# Edits to an antibody Fv against an Alphaproteobacteria domain-containing protein

The target was a domain-containing protein from Alphaproteobacteria, possibly a single domain of it.

Target sequence: MNNEFSRVIDIVKIKPSGTKLQTIGSDDECHALKNRLGVEGFMNLRMDVDITPWRKQGLRVEGVVEADIEQICGVSLETIVQHIEEPLAFFLLPEHLAKGMADDEDEDLPEILQNGRADIGEIAIQNLSLGISPYPRKNGVSLSYLESEEVDEDQKQDNPFAVLERLSTPKAD

Starting heavy (HC) and light (LC) variable domains, each numbered sequentially: VH: EVQLVESGGGLIQPGGSLRLSCAASGLTFSDYDMHWVRQAPGKGLEWVSVLDYDGDTYYADSVKGRFTISRNNSKNTLYLQMNSLRAEDTAIYYCARESLLAIGSWGQGTLVTVSS VL: DIQMTQSPSSVSASVGDRVTITCRASQGISSFLAWYQQKPGKAPQLLIYAASRLLSGVPPRFSGSGSGTDFTLTITSLQPEDFASYYCQQYYNEYTFTFGGGTKVEIK

Here is the predicted structure of the unmutated complex.
């Protein structure tokens, strides 16, 4: 299955001082993501990240992914438009280093640079999907919310309890 | 199961030298970044040094030039050579393995006391 | 270096209480923050990484939140085994880890 919002980065193209990437999802990408995420509408997808060298063989990715989604309110049956904004903060490492870091009782792995490359668009969509409520409410839910509901559309869950809130107010220069 | 056991602590006079050892089981040192972290009596945690998987070393400013981190892979042992010791180096010294990009596995520590 | 300011320095609490510990970074560190628990006479143990992700086996009464510069560790129903010192630690910078000053949670 092809990644709908593919933004592949290559470590050899990242400047020593860092590289900024600002990208917007096309109408075709948004339409495909609407279908993948099972929402009534998906639009205004944007990813803004800073990518900096981290340690000798890795990258640090910091930023935000955001989009507008449409869902049907489970109570009123009206269309609800929500702005979803999820912070991005992760490291990318070559597979051989990432595998060594996950040999304990914790099965979480860092994100992988494969042949020096990673699809950070796909990583961003995975993070964005965690911010989508399975039971949207009309009243009091029309914008990004500090309080988020637990959403697990896949069955991948490395934290048995949902975080209570997500703050996406980075103090980047 | 990862186990880290420090040894070599003791009482030493200012200006003296001491070598700490950390024996590991359940891991291969060359696969991990290995750290020393210290804690002065009644105080908080202070990072001291790291030996990365590639063999490069990094130090806190407070110990740079006086302390040397190293390893012997065949003995699966990490070392901290401490020279020109000062009273402020008095602490429990922990050997630790980096995990999940934080410090995940800790030894029980060995006490170093620098006193006249 | 990134300085981590932790408060309060101590708190007296009873079993069942809600305890909140805060940690502030001198600059943005995104979510690259860990929380450690240290029981008396023992080594520290990692509780939380990435600001909010609990290690396997950590009781659900522990939670972490925050991003950027302001972070919180919360214990929602304090248990006898939770009387310990707690430290935050940033891992945003390469190999220049810094810890907060610690918070001692004491029995009332």
């Amino acid at each position: 299955m092809n990644n709908e919002f593919s933004r592949v980065i290559d470590i050899v193209k990242i400047k020593p001082s860092g590289t900024k990437l600002q990208t917007i999802g096309s109408d075709d990408e948004c339409h495909a993501l609407k279908n993948r995420l099972g929402v009534e509408g998906f639009m205004n997808l944007r990813m803004d990240v800073d990518i900096t060298p981290w340690r000798k063989q890795g990258l640090r990715v910091e930023g935000v992914v955001e989009a507008d989604i449409e869902q049907i309110c489970g109570v009123s049956l009206e269309t609800i438009v929500q702005h979803i904004e999820e912070p991005l903060a992760f490291f990318l490492l070559p597979e051989h280093l990432a595998k060594g870091m996950a040999d304990d009782e914790d099965e979480d792995l860092p994100e992988i640079l494969q042949n020096g490359r990673a699809d950070i668009g796909e990583i961003a969509i995975q993070n964005l999907s965690l911010g989508i409520s399975p039971y949207p409410r009309k009243n009091g839910v029309s914008l990004s919310y500090l309080e988020s509901e637990e959403v697990d559309e896949d069955q991948k869950q490395d934290n048995p309890f949902a975080v209570l809130e997500r703050l996406s107010t980075p103090k980047a220069d | 199961e990862v186990q880290l056991v420090e040894s070599g602590g003791g009482l030493i006079q200012p200006g003296g030298s001491l070598r700490l050892s950390c024996a590991a089981s359940g891991l291969t040192f060359s696969d991990y970044d290995m750290h020393w972290v210290r804690q002065a009596p009644g105080k908080g945690l202070e990072w001291v040094s790291v030996l990365d998987y590639d063999g490069d070393t990094y130090y806190a400013d407070s110990v740079k030039g006086r302390f040397t981190i190293s390893r012997n892979n065949s003995k699966n042992t990490l070392y901290l050579q401490m020279n020109s010791l000062r009273a402020e180096d008095t602490a429990i010294y922990y050997c630790a393995r980096e995990s999940l990009l934080a410090i995940g596995s800790w030894g029980q520590g060995t006490l170093v006391t620098v006193s006249s | 270096d990134i300085q981590m300011t932790q408060s309060p320095s101590s708190v007296s609490a009873s079993v069942g209480d809600r305890v909140t510990i805060t940690c502030r970074a001198s600059q943005g560190i995104s979510s690259f923050l860990a929380w450690y628990q240290q029981k008396p006479g023992k080594a520290p143990q990692l509780l939380i990484y990435a600001a909010s992700r609990l290690l396997s086996g950590v009781p659900p009464r522990f939670s972490g939140s925050g991003s950027g510069t302001d972070f919180t560790l919360t214990i929602t129903s304090l248990q006898p085994e939770d009387f310990a010192s707690y430290y935050c630690q940033q891992y945003y910078n390469e190999y220049t880890f810094t810890f907060g000053g610690g918070t001692k949670v004491e029995i009332k």

All structures and binding outcomes described here were computed predictions, not measurements.

## Trial 1: leucines in place of LC Arg53 and LC Tyr92

In the starting design, the first parent, LC Arg53 of CDR-L2 formed a salt bridge with target Asp108. LC Tyr92 of CDR-L3 packed against and hydrogen-bonded to target Arg60 and Glu62. With leucine at both positions, the variant ranked lower, and its binding mode was uncertain. Leucine offers neither charge nor a hydroxyl, so either loss could have mattered.

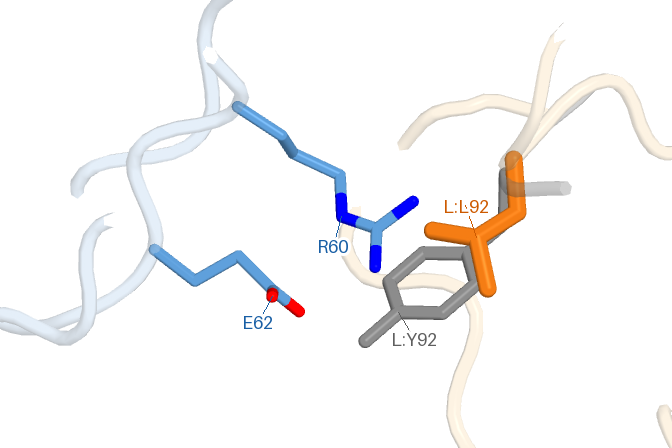
Leucine in place of LC Tyr92, overlaid on the parent's pose near target Arg60 and Glu62, with the old side chain gray, the new one orange and target residues blue. Throughout, dashed lines are the polar contacts of just the one model drawn; some don't hold up in repeat predictions, and the text doesn't count them.

## Trial 2: histidine in place of HC Leu100, glycine in place of LC Asn93

HC Leu100 of CDR-H3 lay against target Asp108, while LC Asn93 of CDR-L3 had no consistent contact. The pair of edits ranked higher and was carried forward. HC His100 only grazed target Met101 and Asp108, and LC Gly93 brushed target Trp54. A polar side chain may have suited the acidic loop better than leucine, but such faint contacts did not explain the gain or assign it to either edit.

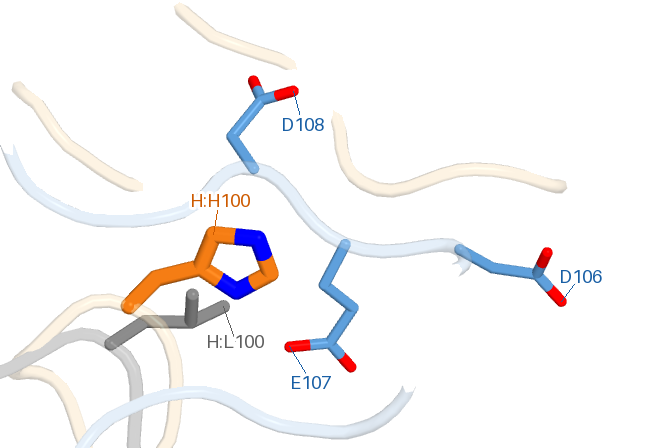
Histidine in place of HC Leu100, with target Asp106, Glu107 and Asp108.

## Trial 3: tyrosine in place of LC Ser31, glutamine in place of LC Tyr92

LC Ser31 of CDR-L1 scarcely reached target Ala89. LC Tyr92 engaged target Arg60 and Glu62 and now also hydrogen-bonded to target Trp54 through its backbone. This variant ranked far lower and could not be placed reliably. Glutamine may have lacked the flat surface needed at LC 92, or the added ring at LC 31 may have crowded the interface.

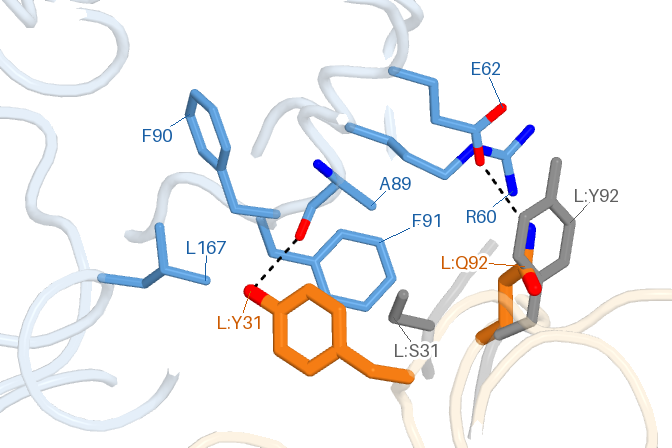
Glutamine in place of LC Tyr92 and tyrosine in place of LC Ser31, with target Arg60, Glu62, Ala89 and Phe91.

## Trial 4: lysine in place of HC Tyr32, valine in place of LC Tyr92

HC Tyr32 of CDR-H1 rested on target Gly100, and LC Tyr92 on target Arg60 and Glu62. Replacing both gave a far lower rank. No dependable pose emerged, possibly because a flexible lysine and a short valine could not reproduce the packing of the rings.

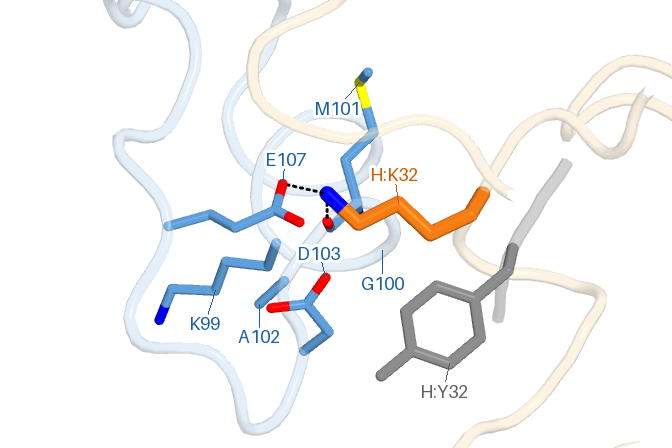
Lysine in place of HC Tyr32, with target residues including Lys99, Gly100 and Asp103.

## Trial 5: glutamate in place of HC Asp31, glycine in place of HC Asp52

HC Asp31 of CDR-H1 lightly touched target Lys99 and Gly100, whereas HC Asp52 of CDR-H2 formed a salt bridge with target Lys56. The double variant ranked lower, with its position on the target unresolved. Glutamate preserved a peripheral charge, so loss of the salt bridge was the likelier cause.

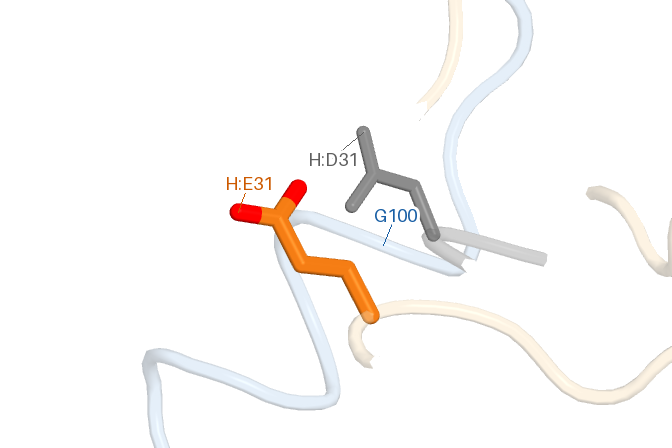
Glutamate in place of HC Asp31, with target Gly100.

## Trial 6: phenylalanine in place of HC Asp52

HC Asp52 was one of three CDR-H2 aspartates paired with target Lys56. Phenylalanine alone made the design rank far lower and left no trustworthy pose. Since the glycine variant had also fallen, the missing carboxylate probably mattered, and the ring's bulk may have added a penalty.

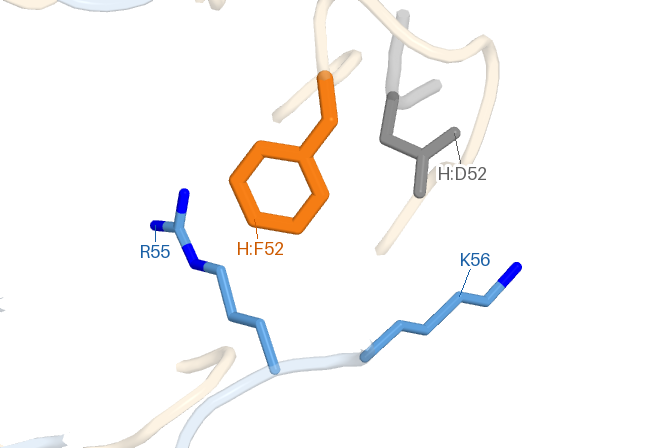
Phenylalanine in place of HC Asp52, with target Arg55 and Lys56.

## Trial 7: methionine in place of HC Asp56, asparagine in place of LC Tyr92

HC Asp56 of CDR-H2 supplied another salt bridge to target Lys56, and LC Tyr92 contacted target Trp54, Arg60 and Glu62. The result ranked far lower, without a well-defined complex. All four variants lacking LC Tyr92 had fallen, which suggested a need for its ring and hydroxyl, although each carried a second edit.

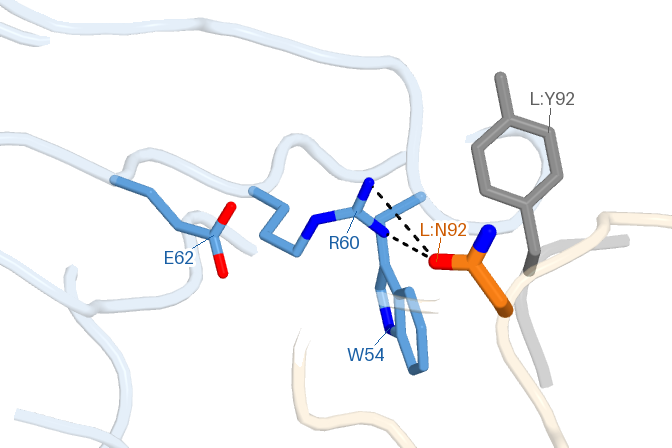
Asparagine in place of LC Tyr92, with target Trp54, Arg60 and Glu62.

## Trial 8: tyrosine in place of HC Leu101

HC Leu101 of CDR-H3 packed against a hydrophobic patch formed by target Trp54, Phe91 and Met101. Tyrosine ranked far higher and became part of the parent. It kept those contacts and reached target Leu93 and Pro110, probably filling the patch more completely.

The neighboring residues also drew on the target loop. HC Arg97 hydrogen-bonded to the backbone of target Gly100, HC Glu98 packed on target Met101, and HC His100 formed a backbone-to-backbone hydrogen bond with that methionine. LC Ser30 stopped packing on target Glu62.

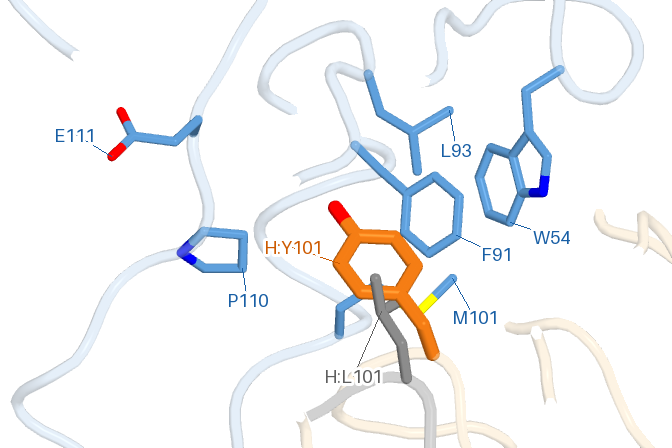
Tyrosine in place of HC Leu101, with target Trp54, Phe91, Leu93, Met101 and Pro110.

## Trial 9: leucine in place of HC His100, aspartate in place of LC Glu94

HC His100 now hydrogen-bonded to target Asp106 as well as the target Met101 backbone. LC Glu94 of CDR-L3 packed on target Trp54 and Arg55 and hydrogen-bonded to the latter. Together the edits ranked far lower.

HC Leu100 lost both hydrogen bonds, and LC Asp94 held target Arg55 but no longer packed on Trp54. The links from HC Arg97, HC Tyr101 and LC Arg53 to target Gly100, Leu93 and Asp108, respectively, also disappeared. Leucine's side chain cannot donate a hydrogen bond, which may have loosened the acidic loop.

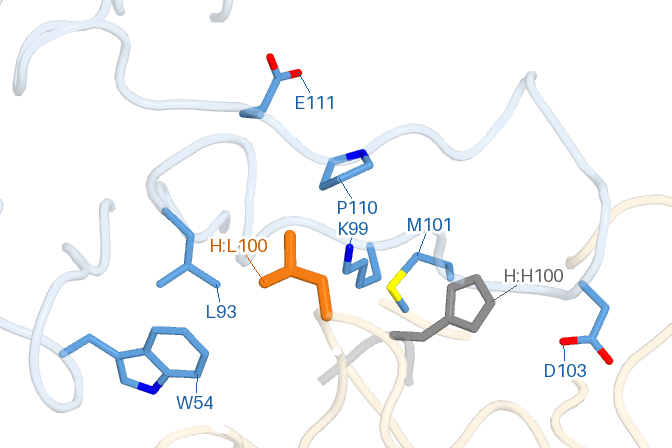
Leucine in place of HC His100, with target residues including Lys99, Met101 and Asp103.

## Trial 10: aspartates in place of LC Gly93 and LC Glu94

LC Gly93 made only glancing contact with target Trp54, while LC Glu94 lay against target Trp54 and Arg55. The rank was essentially unchanged, and the parent was retained. LC Asp93 remained marginal, LC Asp94 still engaged target Arg55, and HC Asp54 gained a hydrogen bond to target Gln57. This tolerance of LC Asp94 pointed to the histidine's removal as the main cost in trial 9.

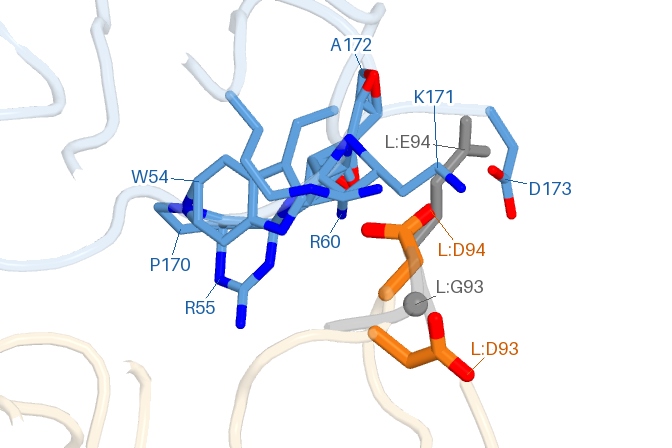
Aspartates in place of LC Gly93 and Glu94, with target residues including Trp54, Arg55 and Arg60.

## Trial 11: glycine in place of HC Tyr58

HC Tyr58 of CDR-H2 only skirted target Lys56. The glycine variant ranked lower. HC Gly58 made no lasting contact, HC Asp52 and Asp54 lost their salt bridges to target Lys56, and HC Arg97 released target Gly100. New contacts, HC Tyr53 with target Met101 and LC Arg53 with target Asn127, did not compensate. The tyrosine may have supported the shape of CDR-H2.

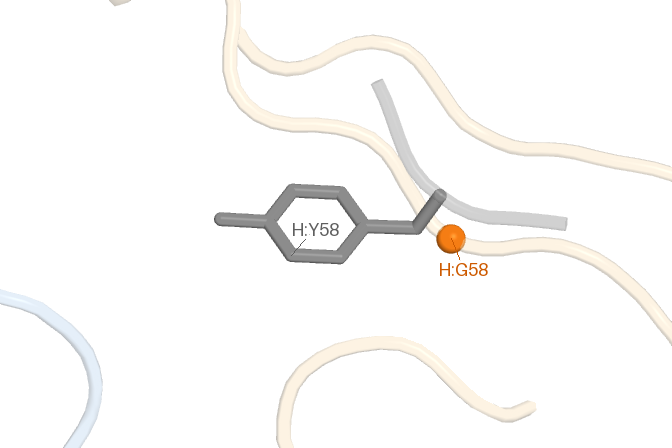
Glycine in place of HC Tyr58, with the parent overlaid on the new pose and no target residue near enough to draw.

## Trial 12: arginine in place of LC Phe97

LC Phe97 of CDR-L3 sat just within reach of target Arg55. With arginine there, the design ranked lower. Two positive charges now lay close together, and their repulsion plausibly caused the accompanying shift in pose. HC Tyr32 and Asp33 found new contacts along the target loop, but the same two salt bridges and hydrogen bond were lost as in trial 11.

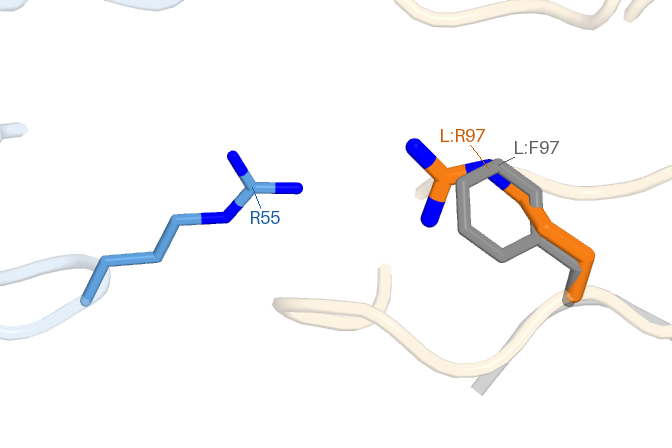
Arginine in place of LC Phe97 near target Arg55, with the parent overlaid on the new pose.

## Trial 13: leucine in place of HC Asp54

HC Asp54 of CDR-H2 both packed against target Lys56 and paired with its charge. A lower rank followed the edit. Leucine kept the packing but not the salt bridge, suggesting that charge was what counted here. Farther away, HC Arg97 lost its hydrogen bond to target Gly100, and LC Arg53 its salt bridge to target Asp108.

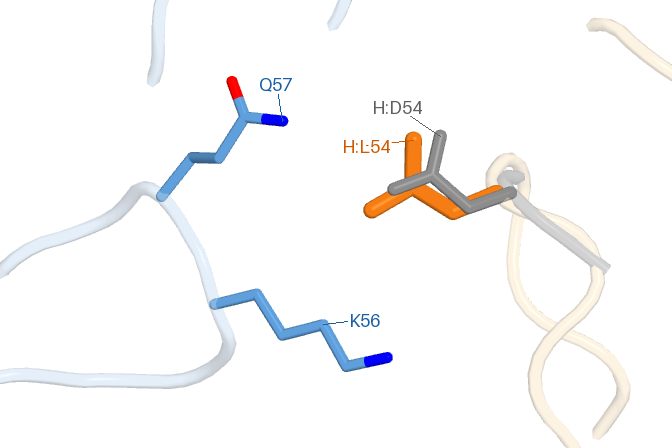
Leucine in place of HC Asp54 near target Lys56 and Gln57, with the parent overlaid on the new pose.

## Trial 14: arginine in place of HC Tyr53, glycine in place of HC Tyr101

HC Tyr53 of CDR-H2 leaned on target His96 and Leu97 in a helix, and HC Tyr101 covered the hydrophobic patch. The combination ranked far lower. HC Arg53 packed on target Leu97 and hydrogen-bonded to its backbone, but HC Gly101 hardly reached target Phe91. The pose shifted, adding some packing on target Glu62 and Asp108 while breaking two salt bridges to target Lys56. Given trial 8, the vacated patch was the likelier cause.

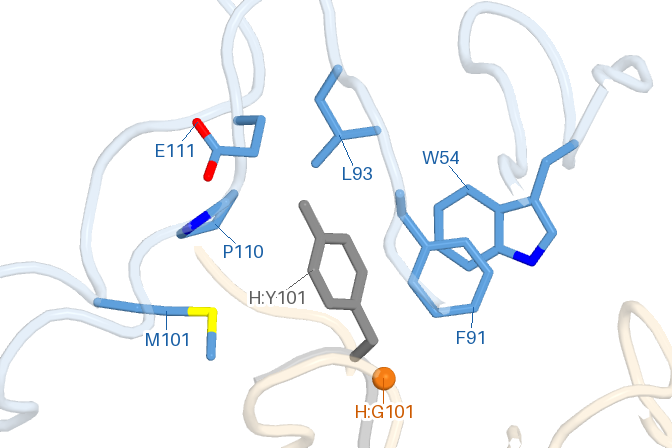
Glycine in place of HC Tyr101, with target Trp54, Phe91, Leu93, Met101 and Pro110.

## Trial 15: leucine in place of HC Ser99, lysine in place of LC Arg53

HC Ser99 of CDR-H3 was in loose contact with target Met101 and Asp103, and LC Arg53 paired with target Asp108. These edits ranked higher and were kept. HC Leu99 and His100 both packed on target Ala102, although HC Arg97 lost a hydrogen bond to that residue's backbone. LC Lys53 preserved the salt bridge and added packing on target Asp108, and LC Ser30 again packed on target Glu62. Closer packing may have helped, but neither edit was tested alone.

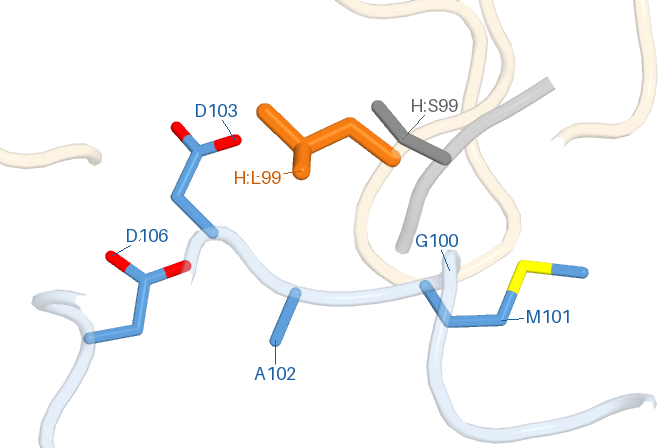
Leucine in place of HC Ser99, with target Met101, Ala102, Asp103 and Asp106.

## The resulting design

The best design came from trial 15 and carried HC Leu99, His100 and Tyr101 with LC Lys53 and Gly93. It ranked far higher than the start, and its interface was predicted with confidence.

Final sequences: VH: EVQLVESGGGLIQPGGSLRLSCAASGLTFSDYDMHWVRQAPGKGLEWVSVLDYDGDTYYADSVKGRFTISRNNSKNTLYLQMNSLRAEDTAIYYCARELHYAIGSWGQGTLVTVSS VL: DIQMTQSPSSVSASVGDRVTITCRASQGISSFLAWYQQKPGKAPQLLIYAASKLLSGVPPRFSGSGSGTDFTLTITSLQPEDFASYYCQQYYGEYTFTFGGGTKVEIK

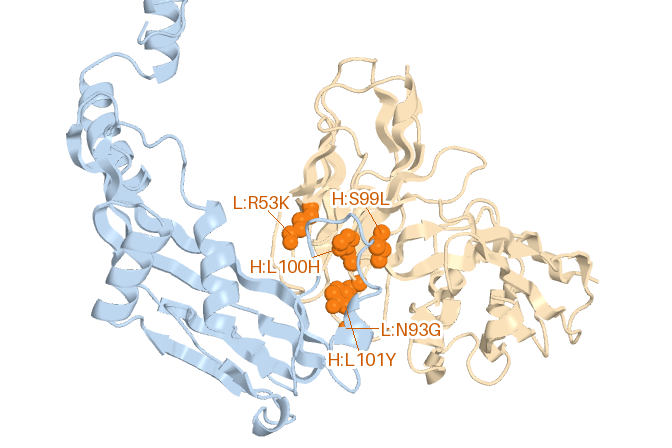
The final complex, with the target pale blue, the binder pale orange and side chains that differ from the start as orange spheres.

## What the predictions favored

The clearest preference was for a large aromatic residue at HC 101, covering target Trp54, Phe91, Leu93, Met101 and Pro110. LC Phe32 and Tyr91, which were never edited, also packed on target Phe91. Less directly, the predictions favored tyrosine at LC 92 against target Arg60 and Glu62, a hydrogen-bonding side chain at HC 100 near target Asp106, and a nonpolar one at HC 99 against target Ala102.

Complementary charges surrounded this core. Aspartates at HC 52, 54 and probably 56 suited target Lys56, while HC Asp33 and Glu98 paired with target Arg55. Basic residues at HC 97 and LC 53 met target Asp103 and Asp108, and LC 94 appeared to accept either acidic side chain.

The predictions disfavored neutralizing the CDR-H2 aspartates, emptying the hydrophobic patch, placing a positive charge beside target Arg55, and stripping the side chain from HC Tyr58, even though it scarcely met the target.